# Editing a minibinder against an archaeal copper-binding protein

The target was a copper-binding protein from Archaea, possibly a single domain of it.

Target sequence: MKKAAILLALLFLASCAEELPPSPPAPGETTPVQTGQLTEVTIEGFAFNPPVVTIRAGESVRFKNLDRVTHTATGDSFDTGPLASGESKEITFDTPGTYDYICTPHPNMKGKIVVQ

Starting minibinder: DNEEKMLRLILKYYIKIMEALKQGKRKEADKLFEEFMVELSPVATNEQMREVHKAFDEMLEAA

All structures were computed, and whether an edit strengthened, weakened or preserved binding was likewise predicted rather than measured.

Design 1. The edits were F33I and E47F. Binder F33, in helix 2, had rested against target R68 and V69, and binder E47, in helix 3, against target L20. The mutant's predicted binding was diminished, and the starting design remained the current lead. No reliable bound structure emerged. Isoleucine branches close to the backbone and may have fitted poorly, although exchanging a charge for a ring at position 47 could also have been responsible.

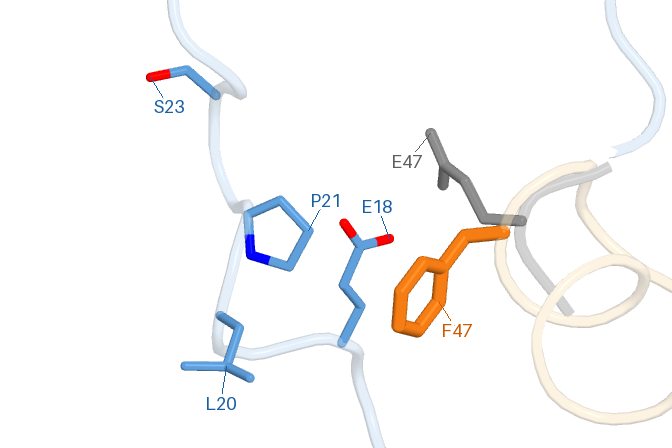
E47F near target E18, L20 and P21, with the old side chain gray, the new one orange and target residues blue. Here and below, any dashes link polar atoms that lie close in one sampled model; some don't hold up in repeat predictions, and the text doesn't count them.

Design 2. N46Q and L60G both altered helix 3. Binder N46 had touched target N108 and hydrogen-bonded to its backbone, while binder L60 lay against target R68. The binder with these edits was predicted to underperform the current lead badly. Its placement was uncertain. Glutamine may have overreached the hydrogen bond, and glycine both removes a packing surface and tends to destabilize helices.

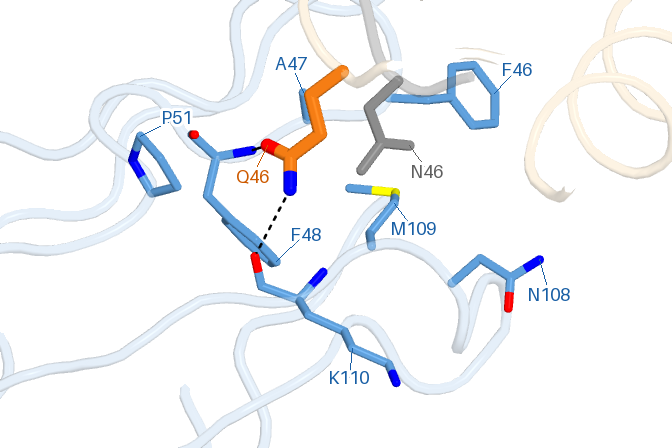
N46Q beside target F46, N108 and M109.

Design 3. V38M and M49Y enlarged two side chains. Binder V38, in helix 2, had grazed target P105 and H106, and binder M49, in helix 3, had packed against target F46. This variant was expected to bind much more weakly than the current lead. No dependable complex was obtained. A rigid tyrosine may have been unable to settle against the target's ring as flexible methionine had.

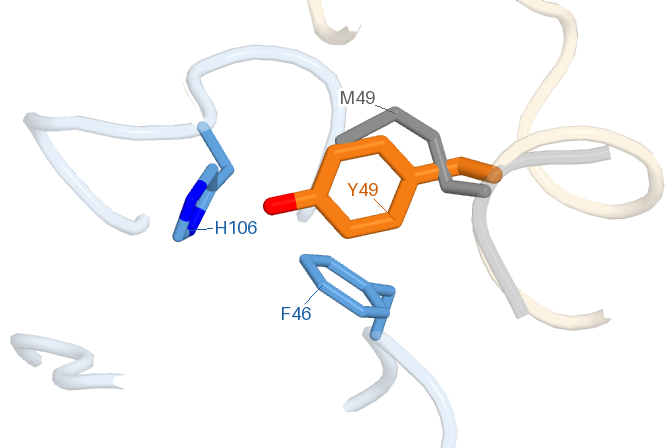
M49Y near target F46 and H106, with the variant overlaid on the earlier design's pose.

Design 4. Here V38M was paired with S41L. Both positions faced the same target loop, binder V38 brushing P105 and H106 and binder S41 sitting against H106. So edited, the binder was predicted to engage the target far less readily. The model could not place it with confidence. Two larger side chains may have crowded a close approach between helix 2 and that loop.

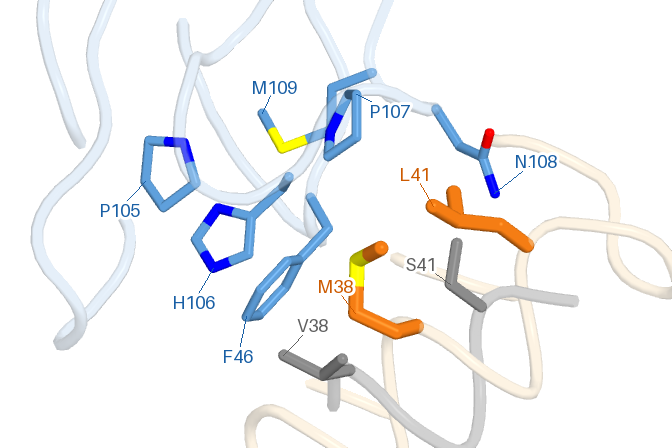
S41L and V38M alongside target P105, H106, P107 and N108.

Design 5. The edits were L11R and E34N. Binder L11, in helix 1, had no stable target contact. Binder E34, in helix 2, had packed against target V69 and T70 and hydrogen-bonded to T70, including its backbone. The pair counted as roughly neutral for predicted binding and was not kept. Binder R11 made no lasting contact either. Binder N34 retained the hydrogen bonds and the packing on target V69, suggesting that polar bonding mattered more here than charge. Packing against target T70, L10 and N108 was lost at little apparent cost.

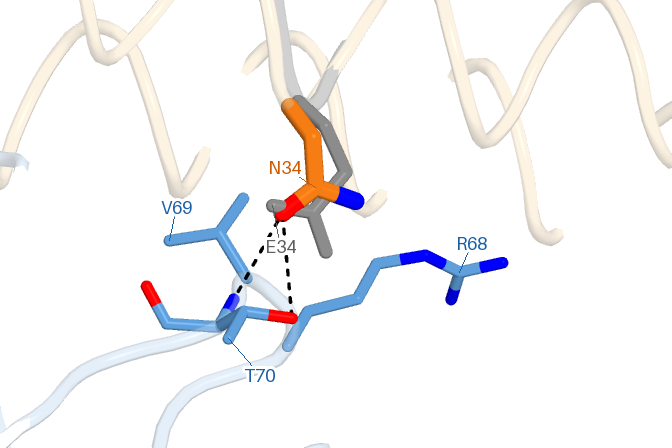
E34N next to target R68, V69 and T70.

Design 6. E34K and E51L replaced two glutamates. Binder E34 had hydrogen-bonded to target T70, whereas binder E51, in helix 3, only skimmed target L13 and L20. The mutant's computed binding was sharply diminished. It had no trustworthy pose. Unlike glutamate or asparagine, a lysine side chain cannot accept hydrogen bonds, and it would bring positive charge near target R68, although E51L may also have contributed.

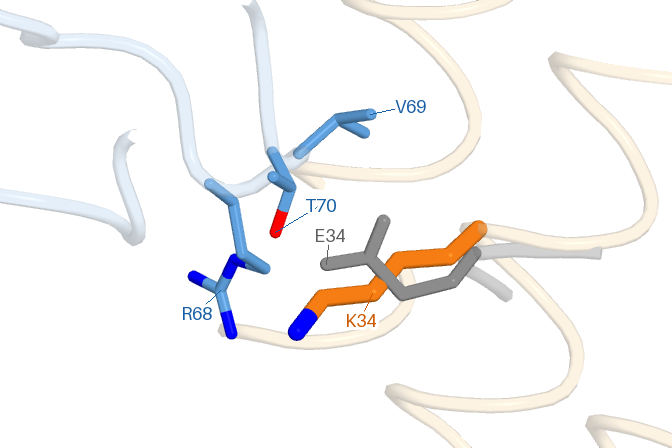
E34K with target R68, V69 and T70.

Design 7. V38R and L60Y came next. Binder V38 had lain at the edge of target P105 and H106, and binder L60 against target R68. The binder with this pair fell far short of the current lead in predicted binding. Its position could not be settled. Both replacements were bulkier and more polar, and either might have disturbed the fit.

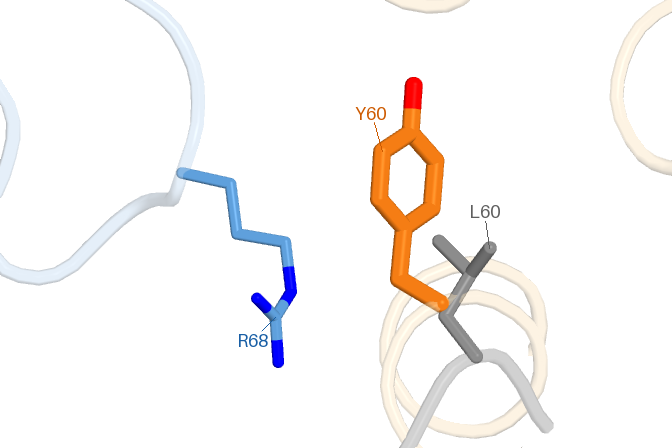
L60Y beside target R68.

Design 8. E47K and M49Q changed helix 3, where binder E47 had touched target L20 and binder M49 had covered target F46. The variant was expected to show much weaker binding than the current lead. No convincing arrangement was found. Glutamine resembles methionine in length but offers a polar tip to an aromatic ring, a plausible penalty that could not be separated from the charge reversal at position 47.

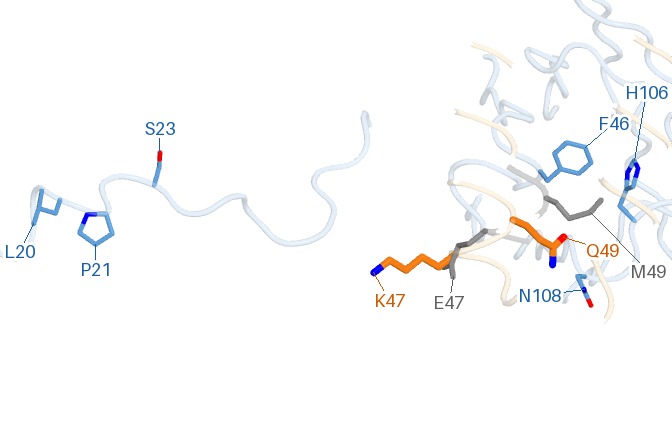
E47K and M49Q with target L20, F46 and H106.

Design 9. The edits were Y14R and H53Q. Binder Y14, in helix 1, had rested on target I6, L7 and L10. Binder H53, in helix 3, had packed against target F46, D67, R68 and V69 and hydrogen-bonded to the R68 backbone. After these edits, the binder was predicted to bind about as before, so the current lead stood. The pose shifted, and binder R14 had no steady partner. Binder Q53 packed only on target F46 and D67, but kept the backbone bond and added a hydrogen bond to D67. Packing on target L10 disappeared, and binder F56 replaced D57 in packing against target R68. Gains and losses may have cancelled.

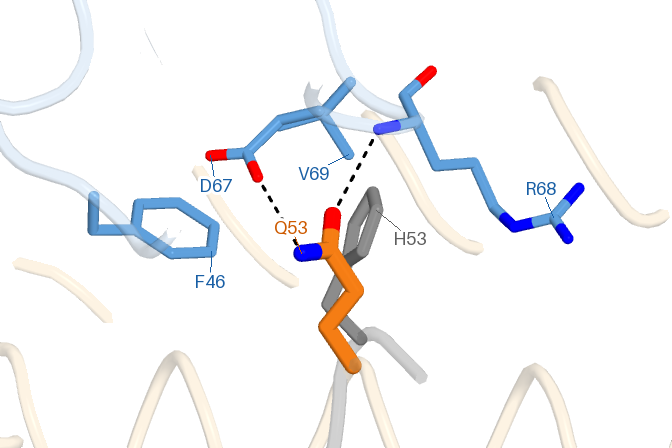
H53Q among target F46, D67, R68 and V69.

Design 10. H53F was combined with D57E. Binder H53 had hydrogen-bonded to the backbone of target R68, and binder D57, one helical turn away, had formed a salt bridge with that arginine. The pair amounted to a large downgrade in predicted binding. No reliable complex emerged. Phenylalanine cannot make the side-chain hydrogen bond shared by histidine and glutamine, and the longer glutamate may have misplaced its charge.

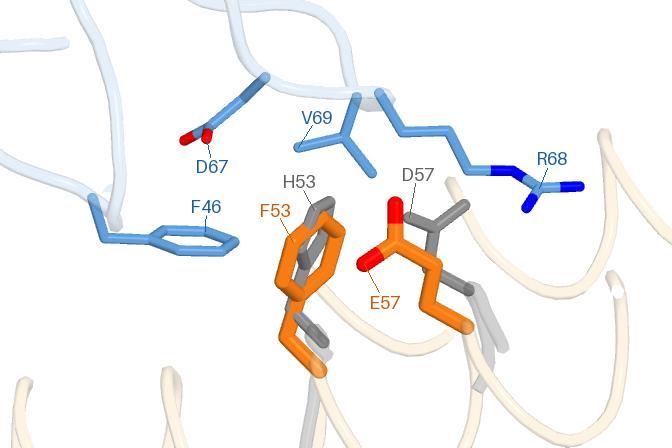
H53F and D57E facing target F46, D67, R68 and V69.

Design 11. The edits were E3Y and R50K. Binder E3, early in helix 1, had just reached target S15, and binder R50, in helix 3, had lain against target G45. The mutant's predicted binding was enhanced, and it became the current lead. In a shifted pose, binder Y3 lightly touched target S15 and C16, and binder K50 still met target G45. Binder I10 and F56 lost their packing on target L10. These contacts did not explain the gain.

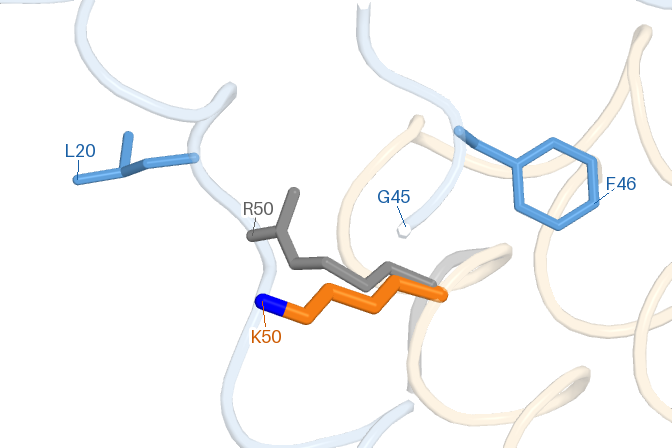
R50K near target L20, G45 and F46.

Design 12. M49L and L60I preserved hydrophobic character while altering shape. Binder M49 had contacted target F46, and binder L60 target R68. The binder with these edits was predicted to underperform the current lead by a wide margin. It could not be placed reliably. Every replacement of M49 so far had accompanied a large loss, suggesting a need for its slender, flexible chain, but the same pattern held for L60.

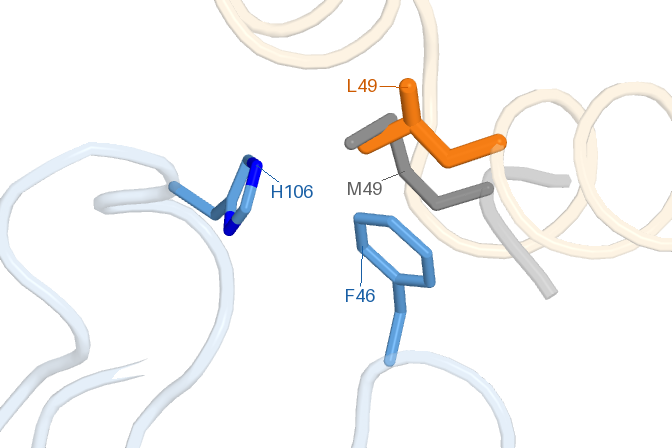
M49L beside target F46 and H106.

Design 13. S41L returned with E51H. In the current lead, binder S41 touched target H106 and hydrogen-bonded through its own backbone to target N108, while binder E51 sat near the like charge of target E18. This variant was expected to bind far more weakly. Its pose was unresolved. Any relief of repulsion was apparently outweighed, perhaps because leucine was again too large for position 41.

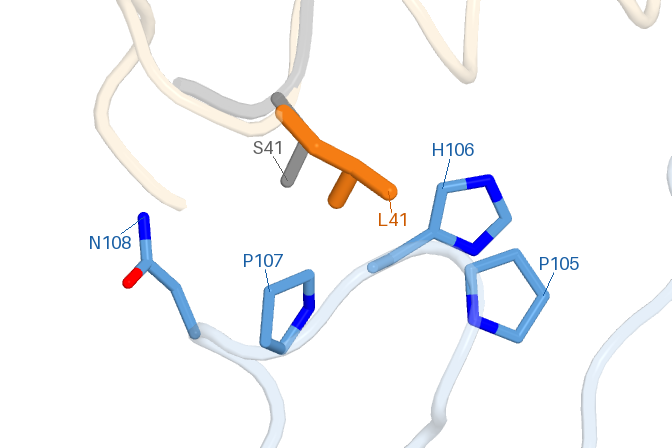
S41L near target P105, H106 and N108, with the variant overlaid on the earlier design's pose.

Design 14. D30Q and F56Q introduced two glutamines. Binder D30, in helix 2, had formed a salt bridge with target R68, whereas binder F56, in helix 3, no longer had a steady target contact. With these edits, the binder was predicted to bind much less readily. No dependable structure resulted. Neutral glutamine could not sustain the salt bridge, and losing phenylalanine may have loosened the binder's own helical packing.

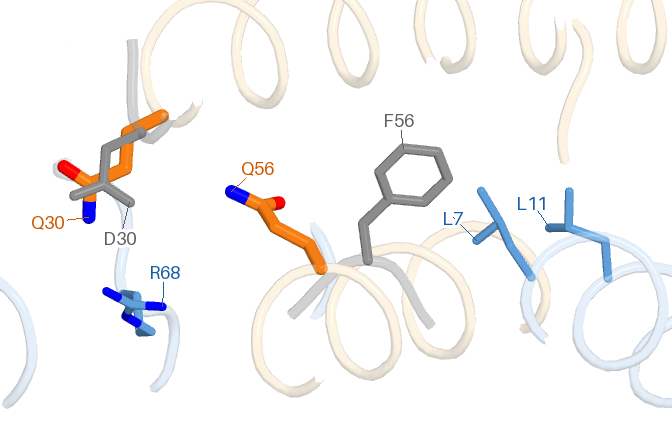
D30Q and F56Q with target L7, L11 and R68.

Design 15. The edits were E51R and L60A. Binder E51 had been close to target E18, and binder L60 had leaned on target R68. Together they were a major downgrade to computed binding. The model offered no trustworthy placement. Arginine might have attracted the target's glutamate, but no benefit showed; shortening L60 may have removed support for the interface or the binder's fold.

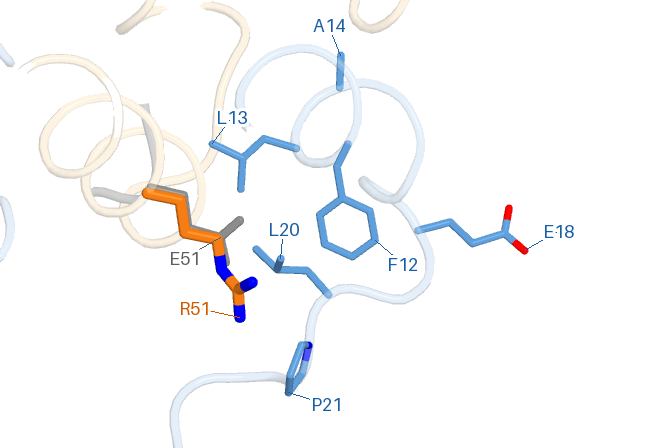
E51R near target L13, E18 and L20.

Design 16. H53Q was now paired with D57V. Binder H53 had nestled against target F46 and D67 through V69, bonding to the R68 backbone, and binder D57 had packed and formed a salt bridge with target R68. The mutant's predicted binding was greatly enhanced, making it the current lead. The pose shifted, and binder Q53 hydrogen-bonded to target D67 and the backbones of R68 and V69. Binder V57 packed on target R68 without a salt bridge, binder L60 left that arginine, and binder N46 gained contact with target F46. Glutamine's amide, both donor and acceptor, plausibly suited this loop. Since H53Q had brought no net gain alongside Y14R, it could not take sole credit.

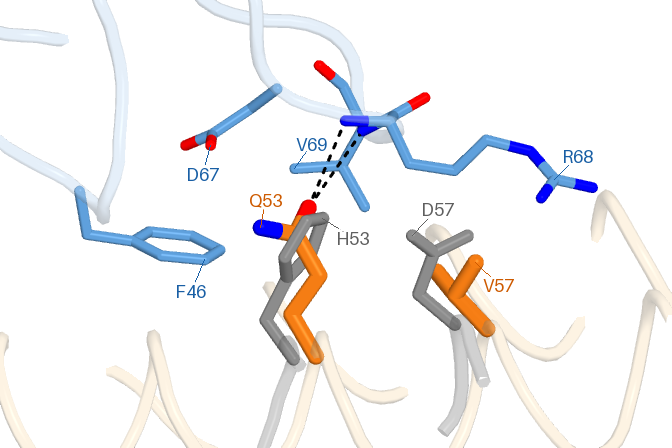
H53Q and D57V against target F46, D67, R68 and V69.

Design 17. F33L and E61D made two side chains smaller. Binder F33 had packed against target R68 and V69, and binder E61, at the end of helix 3, had formed a salt bridge with target R68. The binder with these edits was predicted to outbind the current lead and replaced it. Binder L33 packed only on target V69, while binder D61 kept the salt bridge. Smaller residues may have accommodated the arginine better, although the earlier loss with F33I and E47F cautioned against size as the whole explanation.

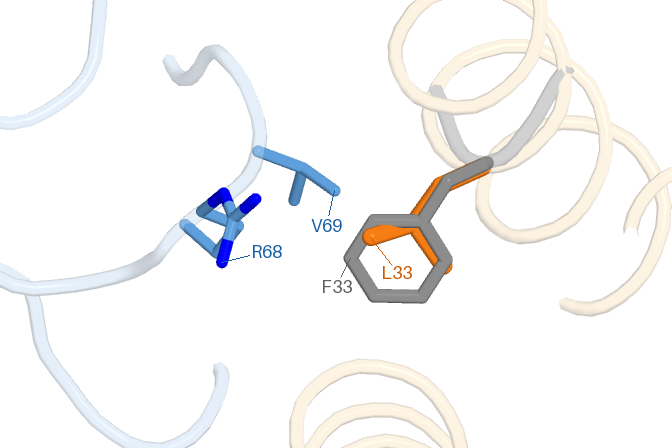
F33L beside target R68 and V69, with the old binder overlaid on the new pose.

Design 18. Y14R and E34N were tried together. Binder Y14 had touched target I6, and binder E34 had packed on target V69 and T70 and hydrogen-bonded to T70. The variant's expected binding was on par with the current lead, which stayed. The pose shifted, and binder R14 lacked steady contact. Binder N34 kept the V69 packing and the bond to the T70 backbone, which perhaps sufficed. Binder L33 gained packing on target R68, while binder I10 left target L10 and binder S41 lost its bond to target N108.

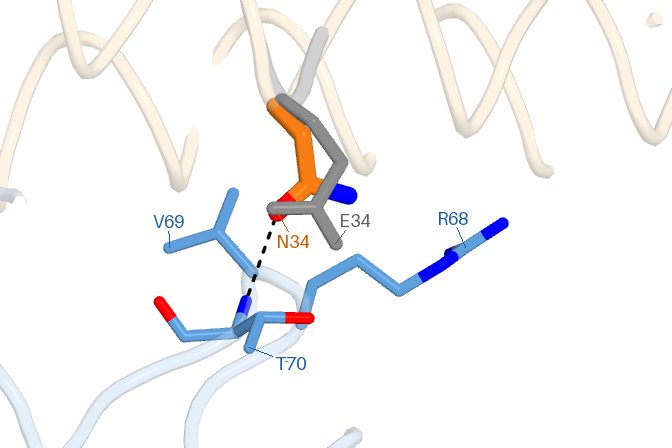
E34N alongside target R68, V69 and T70.

Design 19. The edits were K12E and M37A. Binder K12, in helix 1, had no lasting target contact, while binder M37, in helix 2, had spanned target F46 and V69. So edited, the binder was predicted to bind far less readily. Binder E12 had no steady partner, yet binder A37 still touched target F46 and V69 and also met H106, and binder L33 reached target R68. The contacts alone did not explain the loss. Alanine probably filled this hydrophobic space less completely, though the charge reversal may also have mattered.

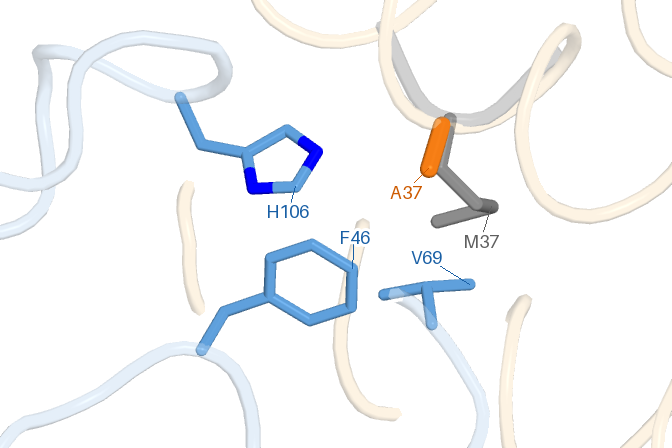
M37A among target F46, V69 and H106.

Design 17 was the best overall, with a confidently modelled interface and much stronger predicted binding than the start. It carried E3Y, F33L, R50K, H53Q, D57V and E61D.

Final sequence: DNYEKMLRLILKYYIKIMEALKQGKRKEADKLLEEFMVELSPVATNEQMKEVQKAFVEMLDAA

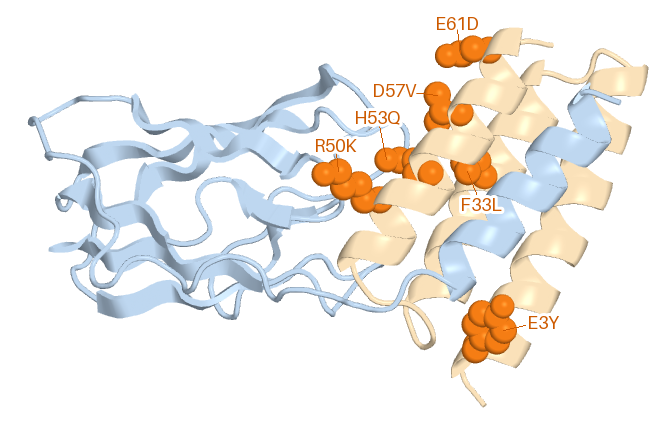
The final complex, with the target pale blue, the binder pale orange and side chains that differ from the start as orange spheres.

Because edits always came in pairs, single-position preferences remained inferences. The predictions favored a binder whose helices 2 and 3 covered the target's loops. Target F46 and V69 called for hydrophobic packing, supplied by methionines at binder positions 37 and 49 and leucine at 33. The target's D67 to T70 loop called for hydrogen-bonding partners: glutamine at binder position 53, and glutamate or asparagine at 34. Around target R68, the favored arrangement was aspartate at binder positions 30 and 61 with valine at 57. Small serine at binder position 41 and asparagine at 46 suited target H106 and N108. Helix 1 contacts with target I6 and L10 appeared more dispensable.

The predictions argued against enlarging binder positions 38 and 41, placing lysine at 34 or phenylalanine at 53, neutralizing D30, trimming M37, and replacing M49, F56 or L60, even where the residue no longer packed on the target.